# Designing a minibinder against a Bet v I/major latex protein from Arachis

This site poses a mixed chemical problem. A binder has to satisfy the backbone hydrogen-bonding groups along an exposed β-strand while also accommodating a neighbouring helix, where acidic side chains sit among hydrophobic ones. The target is a Bet v I/major latex protein domain-containing protein from Arachis, possibly a single domain of it. Every structure and outcome here is computed, and none is measured.

Target sequence: MAISGKISVEVVIQVPVSKFFHILAKEFHTVQNICERVHGGNLHQGDDWHCTDSVKNWTCLVDGKVITFKEKIEDIDEEKKLIKYSIFDRDIGQNYKLFKSNVQVTETNNESANVKWTIEYEKINEDVKTPYGFLEFLEKSTIEVGDHLHKA

Starting binder, 94 residues: SEKEKRKRLAKEALARLKKLLAASPEISRILTKVFRKAGMSLSYPEVEGDSEGFEDFYESRKNRVRTQPFTEEEKQAALAYLEAQEEAIKKARQ

Predicted complex (target, then binder):
């Protein structure tokens, strides 16, 4: 039985690439005010949300449960519009030895973008569920941010 | 390799579903409405390695359609699309 894997989902939003990527790269702290399932976010370490040195605390509704975890940016590629995250500790670290996420934003046409979320994980044991709930949380939250930006 | 062949076949099957949507604006509009309300994108998830719980994941997505106040036509279209996606991905993994 495999205890590691990689899952991804793509979301098309009616927002230009640069507008959505700007939220991720420069205004990520604001998603707690936009997304129903993001209950809170704060800095655990550092004073800049958008650099590789800072560690964030998140409280989110995932799979019908309120969970907490830490997140850190590992890499930002502005040309590819790609951000890589490590997600760890608390509810995530209790179930996964490894939990990495990345997001890539690409153009579909002049006024829309494709947002691809990928989770790469290793479970602590075979009783741990595959993190489809987290992927679904990212999917729903991406739709919400896209809708928010489309109105603005 | 056999793994690469299965991935290619899954992408081809899912591309065929995409073409079907492009050929039917009415069905595409219905599915976009339903998936949006249910908090899902029309794109399929990709799964690599561990496949544990994949069927439960798709059942959850189908239930999110079943429990919403959609018309029967809307439900039938969305459920058929989800079943087609699920089957294409399952065949690619066998």
């Amino acid at each position: 039985m495999a205890i590691s894997g990689k899952i991804s989902v793509e979301v098309v939003i009616q927002v230009p690439v640069s507008k959505f990527f700007h939220i991720l790269a420069k205004e990520f702290h604001t998603v707690q005010n936009i997304c129903e399932r993001v209950h809170g976010g704060n800095l655990h370490q550092g004073d800049d949300w958008h650099c590789t040195d800072s560690v964030k605390n998140w409280t989110c509704l995932v799979d019908g449960k309120v969970i907490t975890f830490k997140e850190k940016i590992e890499d930002i590629d502005e040309e590819k519009k790609l951000i890589k995250y490590s997600i760890f500790d608390r509810d995530i670290g209790q179930n996964y030895k490894l939990f990495k996420s990345n997001v890539q934003v690409t153009e579909t046409n002049n006024e829309s973008a494709n947002v691809k979320w990928t989770i790469e994980y290793e479970k602590i044991n075979e009783d741990v569920k595959t993190p489809y709930g987290f992927l679904e949380f990212l999917e729903k939250s991406t739709i919400e941010v896209g809708d928010h930006l489309h109105k603005a | 390799s056999e793994k690469e062949k299965r991935k290619r076949l899954a992408k081809e099957a899912l591309a065929r579903l995409k073409k079907l949507l492009a050929a039917s604006p009415e069905i595409s509009r219905i599915l976009t409405k339903v998936f949006r309300k249910a908090g899902m994108s029309l794109s399929y998830p990709e799964v690599e390695g561990d496949s544990e719980g994949f069927e439960d994941f798709y059942e959850s997505r189908k239930n999110r359609v079943r429990t919403q106040p959609f018309t029967e036509e809307e439900k039938q279209a969305a459920l058929a699309y989800l079943e087609a996606q699920e089957e294409a991905i399952k065949k690619a993994r066998q």

At the start, binder Glu46 and Glu48 pair through their backbones with target Ser8 and Lys6, and binder Asp50 reaches target Tyr121, Lys123 and Thr130. Binder arginines and phenylalanines meet the target helix. Each variant is built on the best design so far, called the working design, and compared with it.

## Proline 45 to isoleucine

For proline 45 to isoleucine, the predicted verdict is a gain. Binder Pro45 only grazes target Ser8 and Leu135, whereas Ile45 rests against target Val9. Binder Tyr44 also gains backbone pairing with target Glu10. Isoleucine favors strands and has the backbone NH that proline lacks, so it probably improves strand geometry as well as packing. The edit is carried forward.

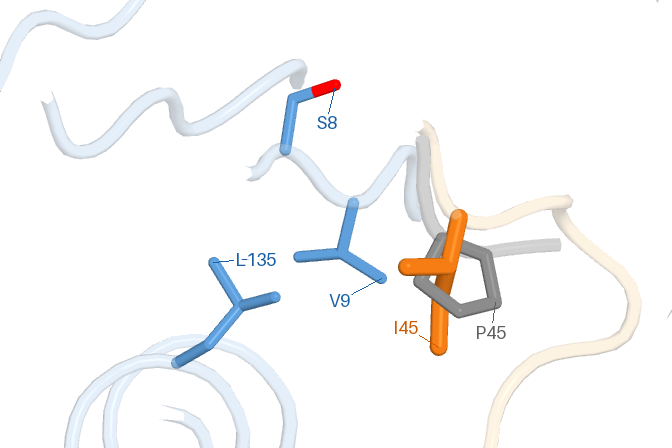
Proline 45 to isoleucine near target Ser8, Val9 and Leu135, with the old side chain gray, the new one orange and target residues blue. Throughout, dashed lines are the polar contacts of just the one model drawn; a bond that most other predictions lack is treated as absent in the text.

## Serine 41 to isoleucine, aspartate 50 to threonine

Against this target, serine 41 to isoleucine with aspartate 50 to threonine is computed to be strongly unfavorable. No reliable bound arrangement emerges. In the working design, binder Ser41 hydrogen-bonds to target Glu10 and Glu139, while Asp50 bonds to target Tyr121 and Thr130 and forms a salt bridge with Lys123. Removing a hydroxyl or a charge could each be responsible, and both edits are dropped.

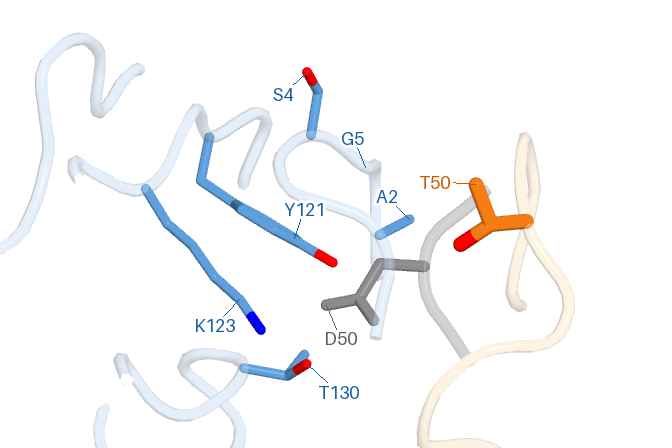
Aspartate 50 to threonine, with target Ala2, Ser4, Gly5, Tyr121, Lys123 and Thr130.

## Isoleucine 45 to glutamine

Consider isoleucine 45 to glutamine, which is predicted to weaken binding greatly. The binder can no longer be placed with confidence. Glutamine has a backbone NH too, so that alone seems insufficient: the spot beside target Val9 probably wants a hydrophobic side chain. Ile45 stays.

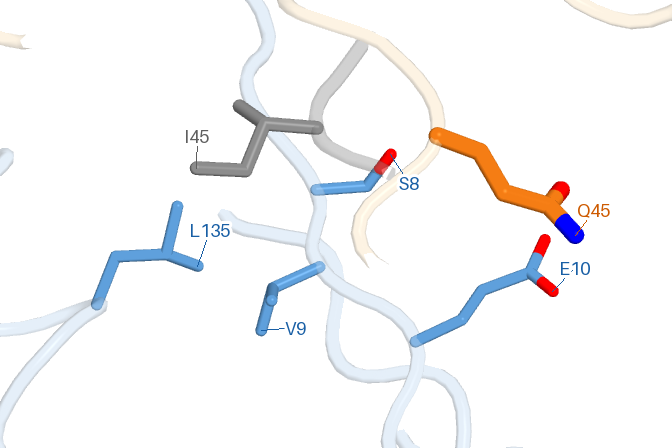
Isoleucine 45 to glutamine, overlaid on the earlier design's pose, with target Ser8, Val9, Glu10 and Leu135.

## Serine 43 to asparagine, glutamate 46 to serine, glutamate 48 to isoleucine

The predicted verdict on serine 43 to asparagine, glutamate 46 to serine and glutamate 48 to isoleucine is a loss. Binder Asn43 trades a hydrogen bond to the target Glu10 backbone for one to Asn114. Backbone pairing survives, but Ser46 lacks glutamate's side-chain bond to target Ser8 and its salt bridge with Lys116, and Ile48 no longer packs against target Lys6. These side-chain losses may add up. The set is discarded.

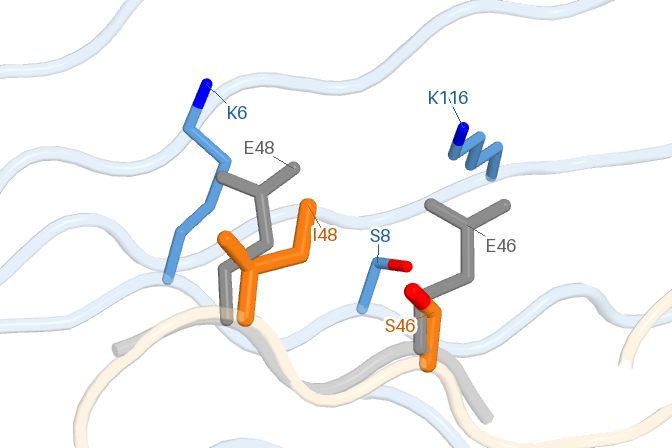
Glutamate 46 to serine and glutamate 48 to isoleucine, with target Lys6, Ser8 and Lys116.

## Glutamate 46 to threonine, glutamate 52 to serine

Glutamate 46 to threonine with glutamate 52 to serine is modelled as favorable. Binder Thr46 keeps the bonds to target Ser8, giving up the Lys116 salt bridge but removing a negative charge near target Glu10. Ser52 replaces a salt bridge to target Lys123 with a hydrogen bond and still holds Thr130. Less repulsion and shorter, less mobile side chains may outweigh the lost ion pairs. Both edits are kept, with neither credited alone.

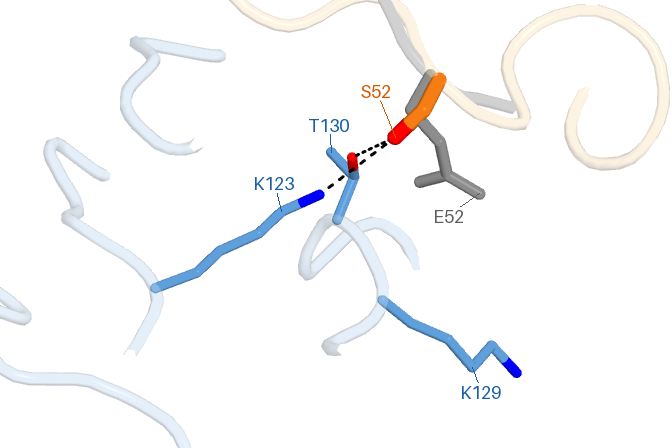
Glutamate 52 to serine, with target Lys123, Lys129 and Thr130.

## Phenylalanine 54 to tryptophan, arginine 61 to glutamate

Take phenylalanine 54 to tryptophan with arginine 61 to glutamate, which is expected to harm binding severely. The complex has no dependable structure. Binder Arg61 normally forms salt bridges with target Glu136 and Glu139, so reversing its charge plausibly brings repulsion. A larger ring might also crowd target Tyr132, where Phe54 sits. Neither edit is adopted.

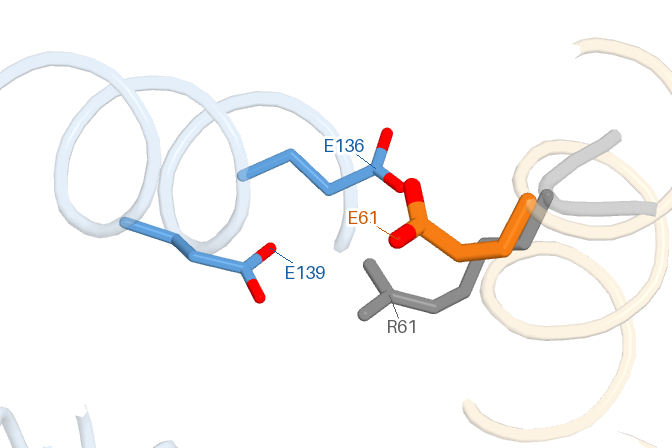
Arginine 61 to glutamate, overlaid on the earlier design's pose, with target Glu136 and Glu139.

## Glutamate 48 to aspartate, aspartate 50 to tyrosine, phenylalanine 54 to leucine

For glutamate 48 to aspartate, aspartate 50 to tyrosine and phenylalanine 54 to leucine, the computed verdict is a large loss. Binder Asp48 still pairs with target Lys6, and Leu54 still meets Tyr132. Tyr50, however, loses the salt bridge to target Lys123, the side-chain bonds to Tyr121 and Thr130, and the backbone pairing with Ser4. That makes it the likeliest cause, though it is not isolated. The working design stands.

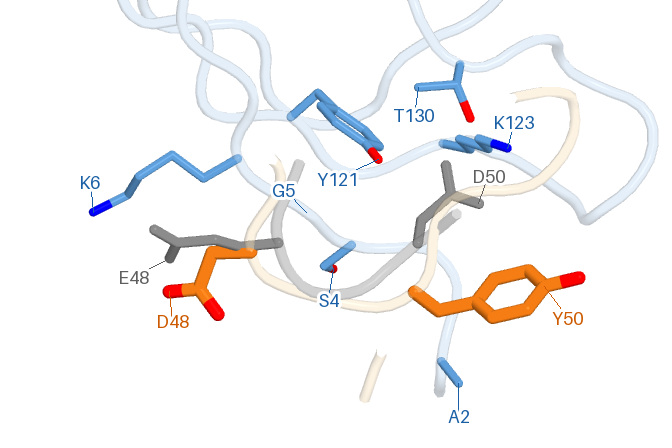
Aspartate 50 to tyrosine and glutamate 48 to aspartate, with target Ala2, Ser4, Gly5, Lys6, Tyr121, Lys123 and Thr130.

## Serine 52 to proline

Serine 52 to proline is predicted to be highly unfavorable. Binder Pro52 retains a backbone bond to target Thr130 but has no hydroxyl for Thr130 or Lys123. Nearby Asp50 also loses its hydrogen bonds to target Ser4 and Tyr121, suggesting that the rigid ring distorts the loop. Ser52 remains.

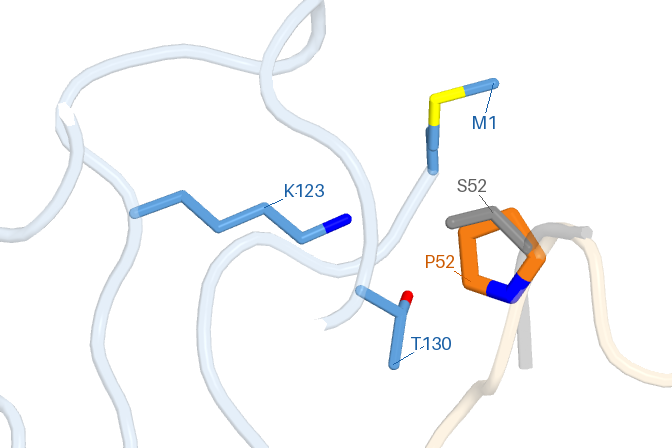
Serine 52 to proline, with target Met1, Lys123 and Thr130.

## Methionine 40 to glutamate

Consider methionine 40 to glutamate, which greatly worsens modelled binding. Binder Met40 only brushes target Glu139 and Ile143, but Glu40 puts a negative charge beside target Glu136 and Glu139, and binder Arg61 loses its bridge to Glu136. Repulsion probably outweighs a new salt bridge between binder Lys18 and target Glu10. The edit is dropped.

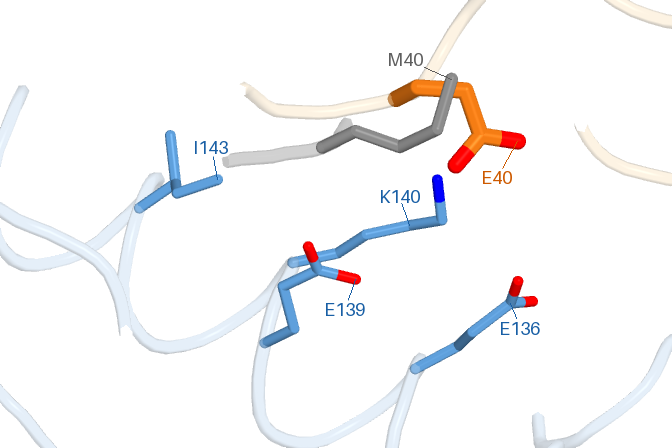
Methionine 40 to glutamate, with target Glu136, Glu139, Lys140 and Ile143.

## Arginine 36 to tyrosine

The predicted verdict on arginine 36 to tyrosine is neutral. Binder Arg36 lies against target Ile143 and forms a salt bridge with Asp147. Tyr36 packs against both and hydrogen-bonds to Asp147, apparently a fair exchange. The working design keeps arginine.

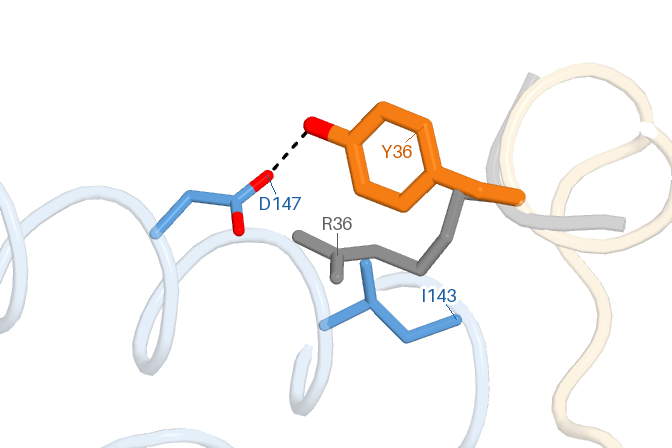
Arginine 36 to tyrosine, with target Ile143 and Asp147.

## Serine 43 to asparagine, glutamate 48 to alanine

Serine 43 to asparagine with glutamate 48 to alanine is computed to be unfavorable. Binder Asn43 packs against target Glu10, which serine only skims, and Ala48 preserves the pairing with Lys6. Neither local change explains the result, although binder Asp50 loses its backbone bond to target Ser4. Both edits are left behind.

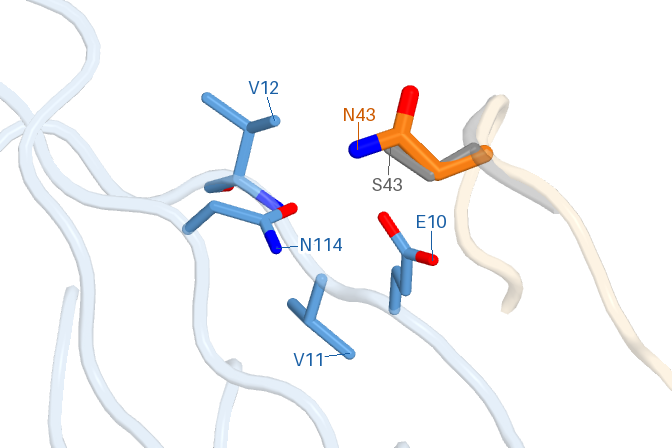
Serine 43 to asparagine, with target Glu10, Val11, Val12 and Asn114.

## Threonine 46 to isoleucine

Take threonine 46 to isoleucine, which is expected to weaken binding. Both residues are β-branched, but binder Ile46 has no hydroxyl to offer target Ser8, and Tyr44 loses its pairing with target Glu10. The side-chain bond seems to matter, and the earlier Ser46 also failed to make it. Thr46 stays.

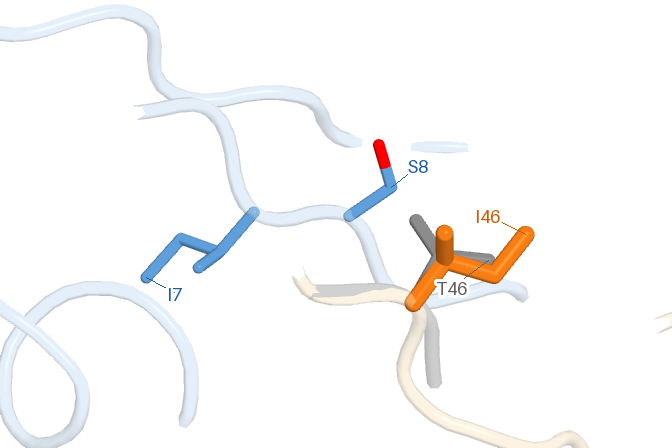
Threonine 46 to isoleucine, with target Ile7 and Ser8.

## Methionine 40 to leucine, tyrosine 58 to methionine

For methionine 40 to leucine with tyrosine 58 to methionine, the modelled verdict is a gain. Binder Leu40 only skims target Glu136 and Glu139, and position 58 has no lasting target contact before or after. Elsewhere, binder Lys18 gains a salt bridge to target Glu10, and Ser41 settles against target Glu139. The benefit may therefore be indirect. Both edits join the working design.

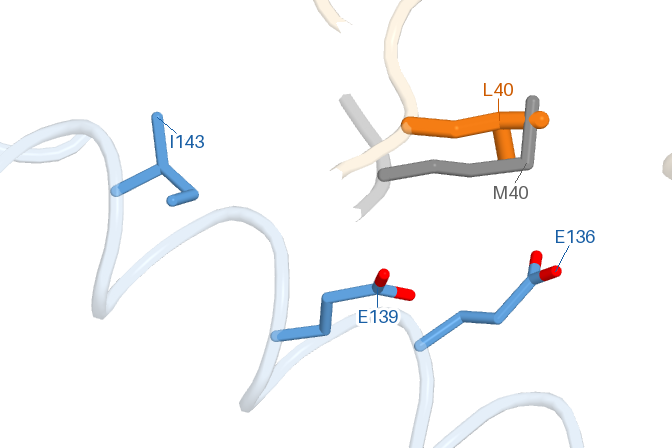
Methionine 40 to leucine, with target Glu136, Glu139 and Ile143.

## Glutamate 48 to glycine, aspartate 50 to serine

Glutamate 48 to glycine with aspartate 50 to serine is predicted to be strongly unfavorable. Binder Gly48 keeps its backbone bond to target Lys6 but loses the packing, and may loosen the strand. Ser50 retains only the contact with target Ala2, forfeiting aspartate's whole polar network. Either could contribute, and neither is kept.

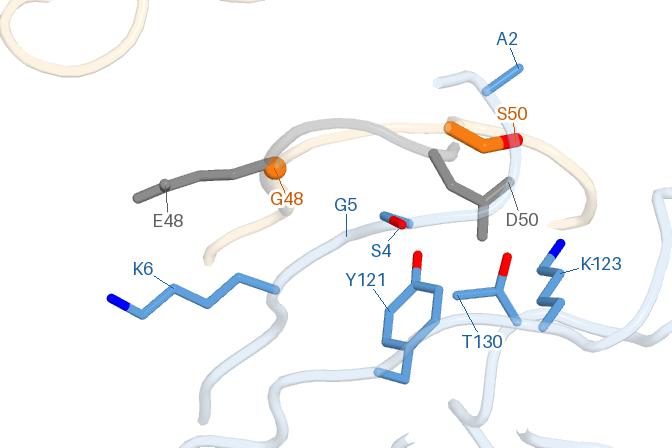
Aspartate 50 to serine and glutamate 48 to glycine, with target Ala2, Ser4, Gly5, Lys6, Tyr121, Lys123 and Thr130.

## Arginine 36 to phenylalanine, glutamate 48 to asparagine, serine 52 to histidine

Consider arginine 36 to phenylalanine, glutamate 48 to asparagine and serine 52 to histidine, which together worsen computed binding. Unlike tyrosine, binder Phe36 cannot hydrogen-bond to target Asp147, and it makes no stable contact. Asn48 stops packing against target Lys6, and His52 loses serine's side-chain bonds to target Lys123 and Thr130. The cost may be shared, and the set is discarded.

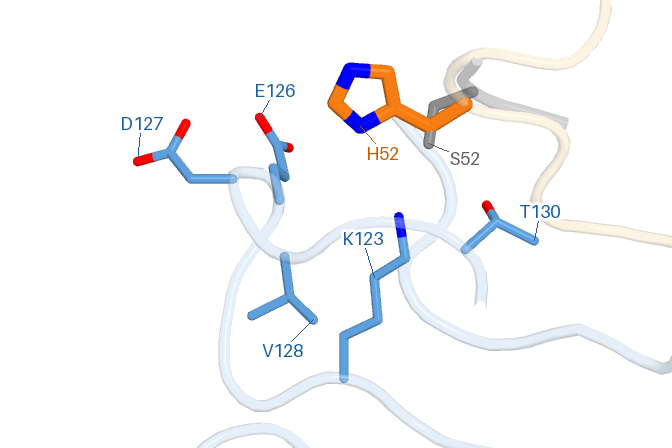
Serine 52 to histidine, with target Lys123, Glu126, Asp127, Val128 and Thr130.

## Leucine 9 to glutamate, phenylalanine 70 to valine, alanine 88 to isoleucine

The predicted verdict on leucine 9 to glutamate, phenylalanine 70 to valine and alanine 88 to isoleucine is a gain. None of these binder positions steadily touches the target before or after, and Glu48 even loses its packing against target Lys6. The contacts do not explain the result, which might reflect the binder's own fold. All three are carried forward.

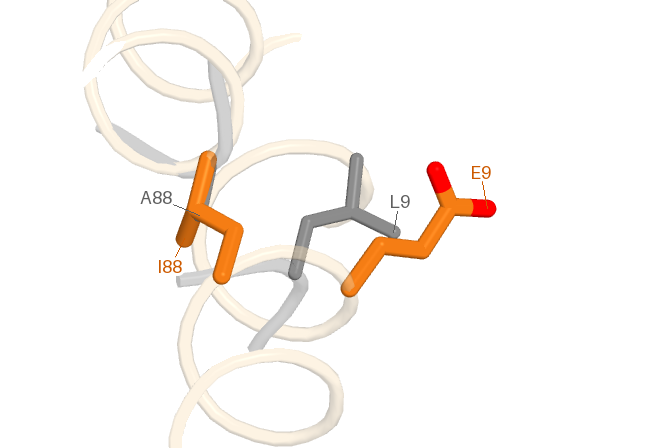
Leucine 9 to glutamate and alanine 88 to isoleucine, with no target residue near enough to draw.

## Lysine 18 to asparagine

Lysine 18 to asparagine is modelled as highly unfavorable. Binder Lys18 forms a salt bridge with target Glu10, while the shorter, neutral Asn18 makes no lasting contact. Ser52 also loses a backbone bond to target Tyr132. The ion pair seems valuable here, even though earlier designs bind without it in the predictions. Lys18 stays.

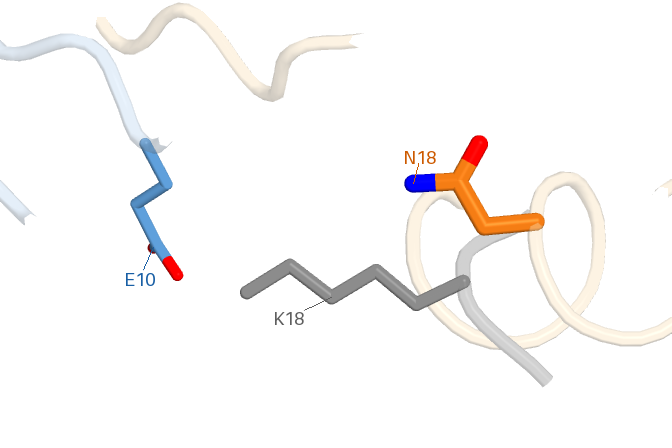
Lysine 18 to asparagine, with target Glu10.

## What this target wants from a binder

The best design overall carries Glu9, Leu40, Ile45, Thr46, Ser52, Met58, Val70 and Ile88 as its changes from the start. It is predicted to bind far better than the starting binder, with a confidently modelled interface.

Final binder: SEKEKRKREAKEALARLKKLLAASPEISRILTKVFRKAGLSLSYITVEGDSSGFEDFMESRKNRVRTQPVTEEEKQAALAYLEAQEEIIKKARQ

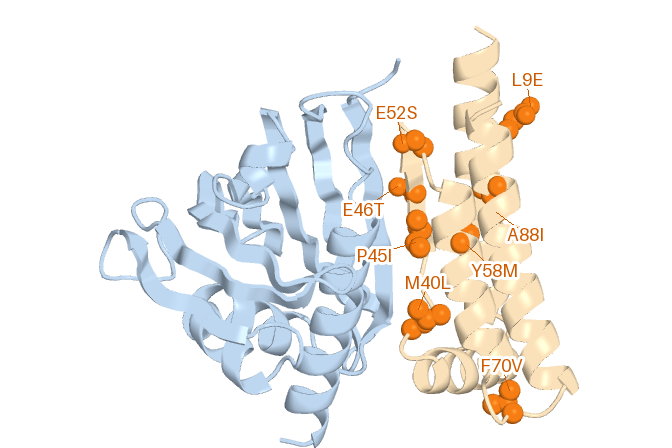
The whole final complex, with the target pale blue, the binder pale orange and side chains that differ from the start shown as orange spheres.

The predictions favor a binder strand that pairs with target Lys6, Ser8 and Glu10 through positions 48, 46 and 44. It does best with hydrophobic Ile45 against target Val9 and with Thr46 hydrogen-bonding to target Ser8. In the following loop, the predictions favor Asp50 and a small hydroxyl side chain at 52, engaging target Tyr121, Lys123 and Thr130. Every variant replacing Asp50 fares far worse, though always alongside other edits.

The target's acidic residues are best met by binder cations: Lys18 at Glu10, and Arg61 and Arg64 around Glu136 and Glu139. Position 36 accepts arginine or tyrosine, each able to donate a hydrogen bond to target Asp147. Binder Ser41 bonds to target Glu139, and Phe54 and Phe57 cover target Tyr132, although none of these is tested alone.

The predictions disfavor negative charge facing the acidic helix, proline at 45 or 52, glutamine at 45, and removing the hydroxyl at 46 or the charge at 18.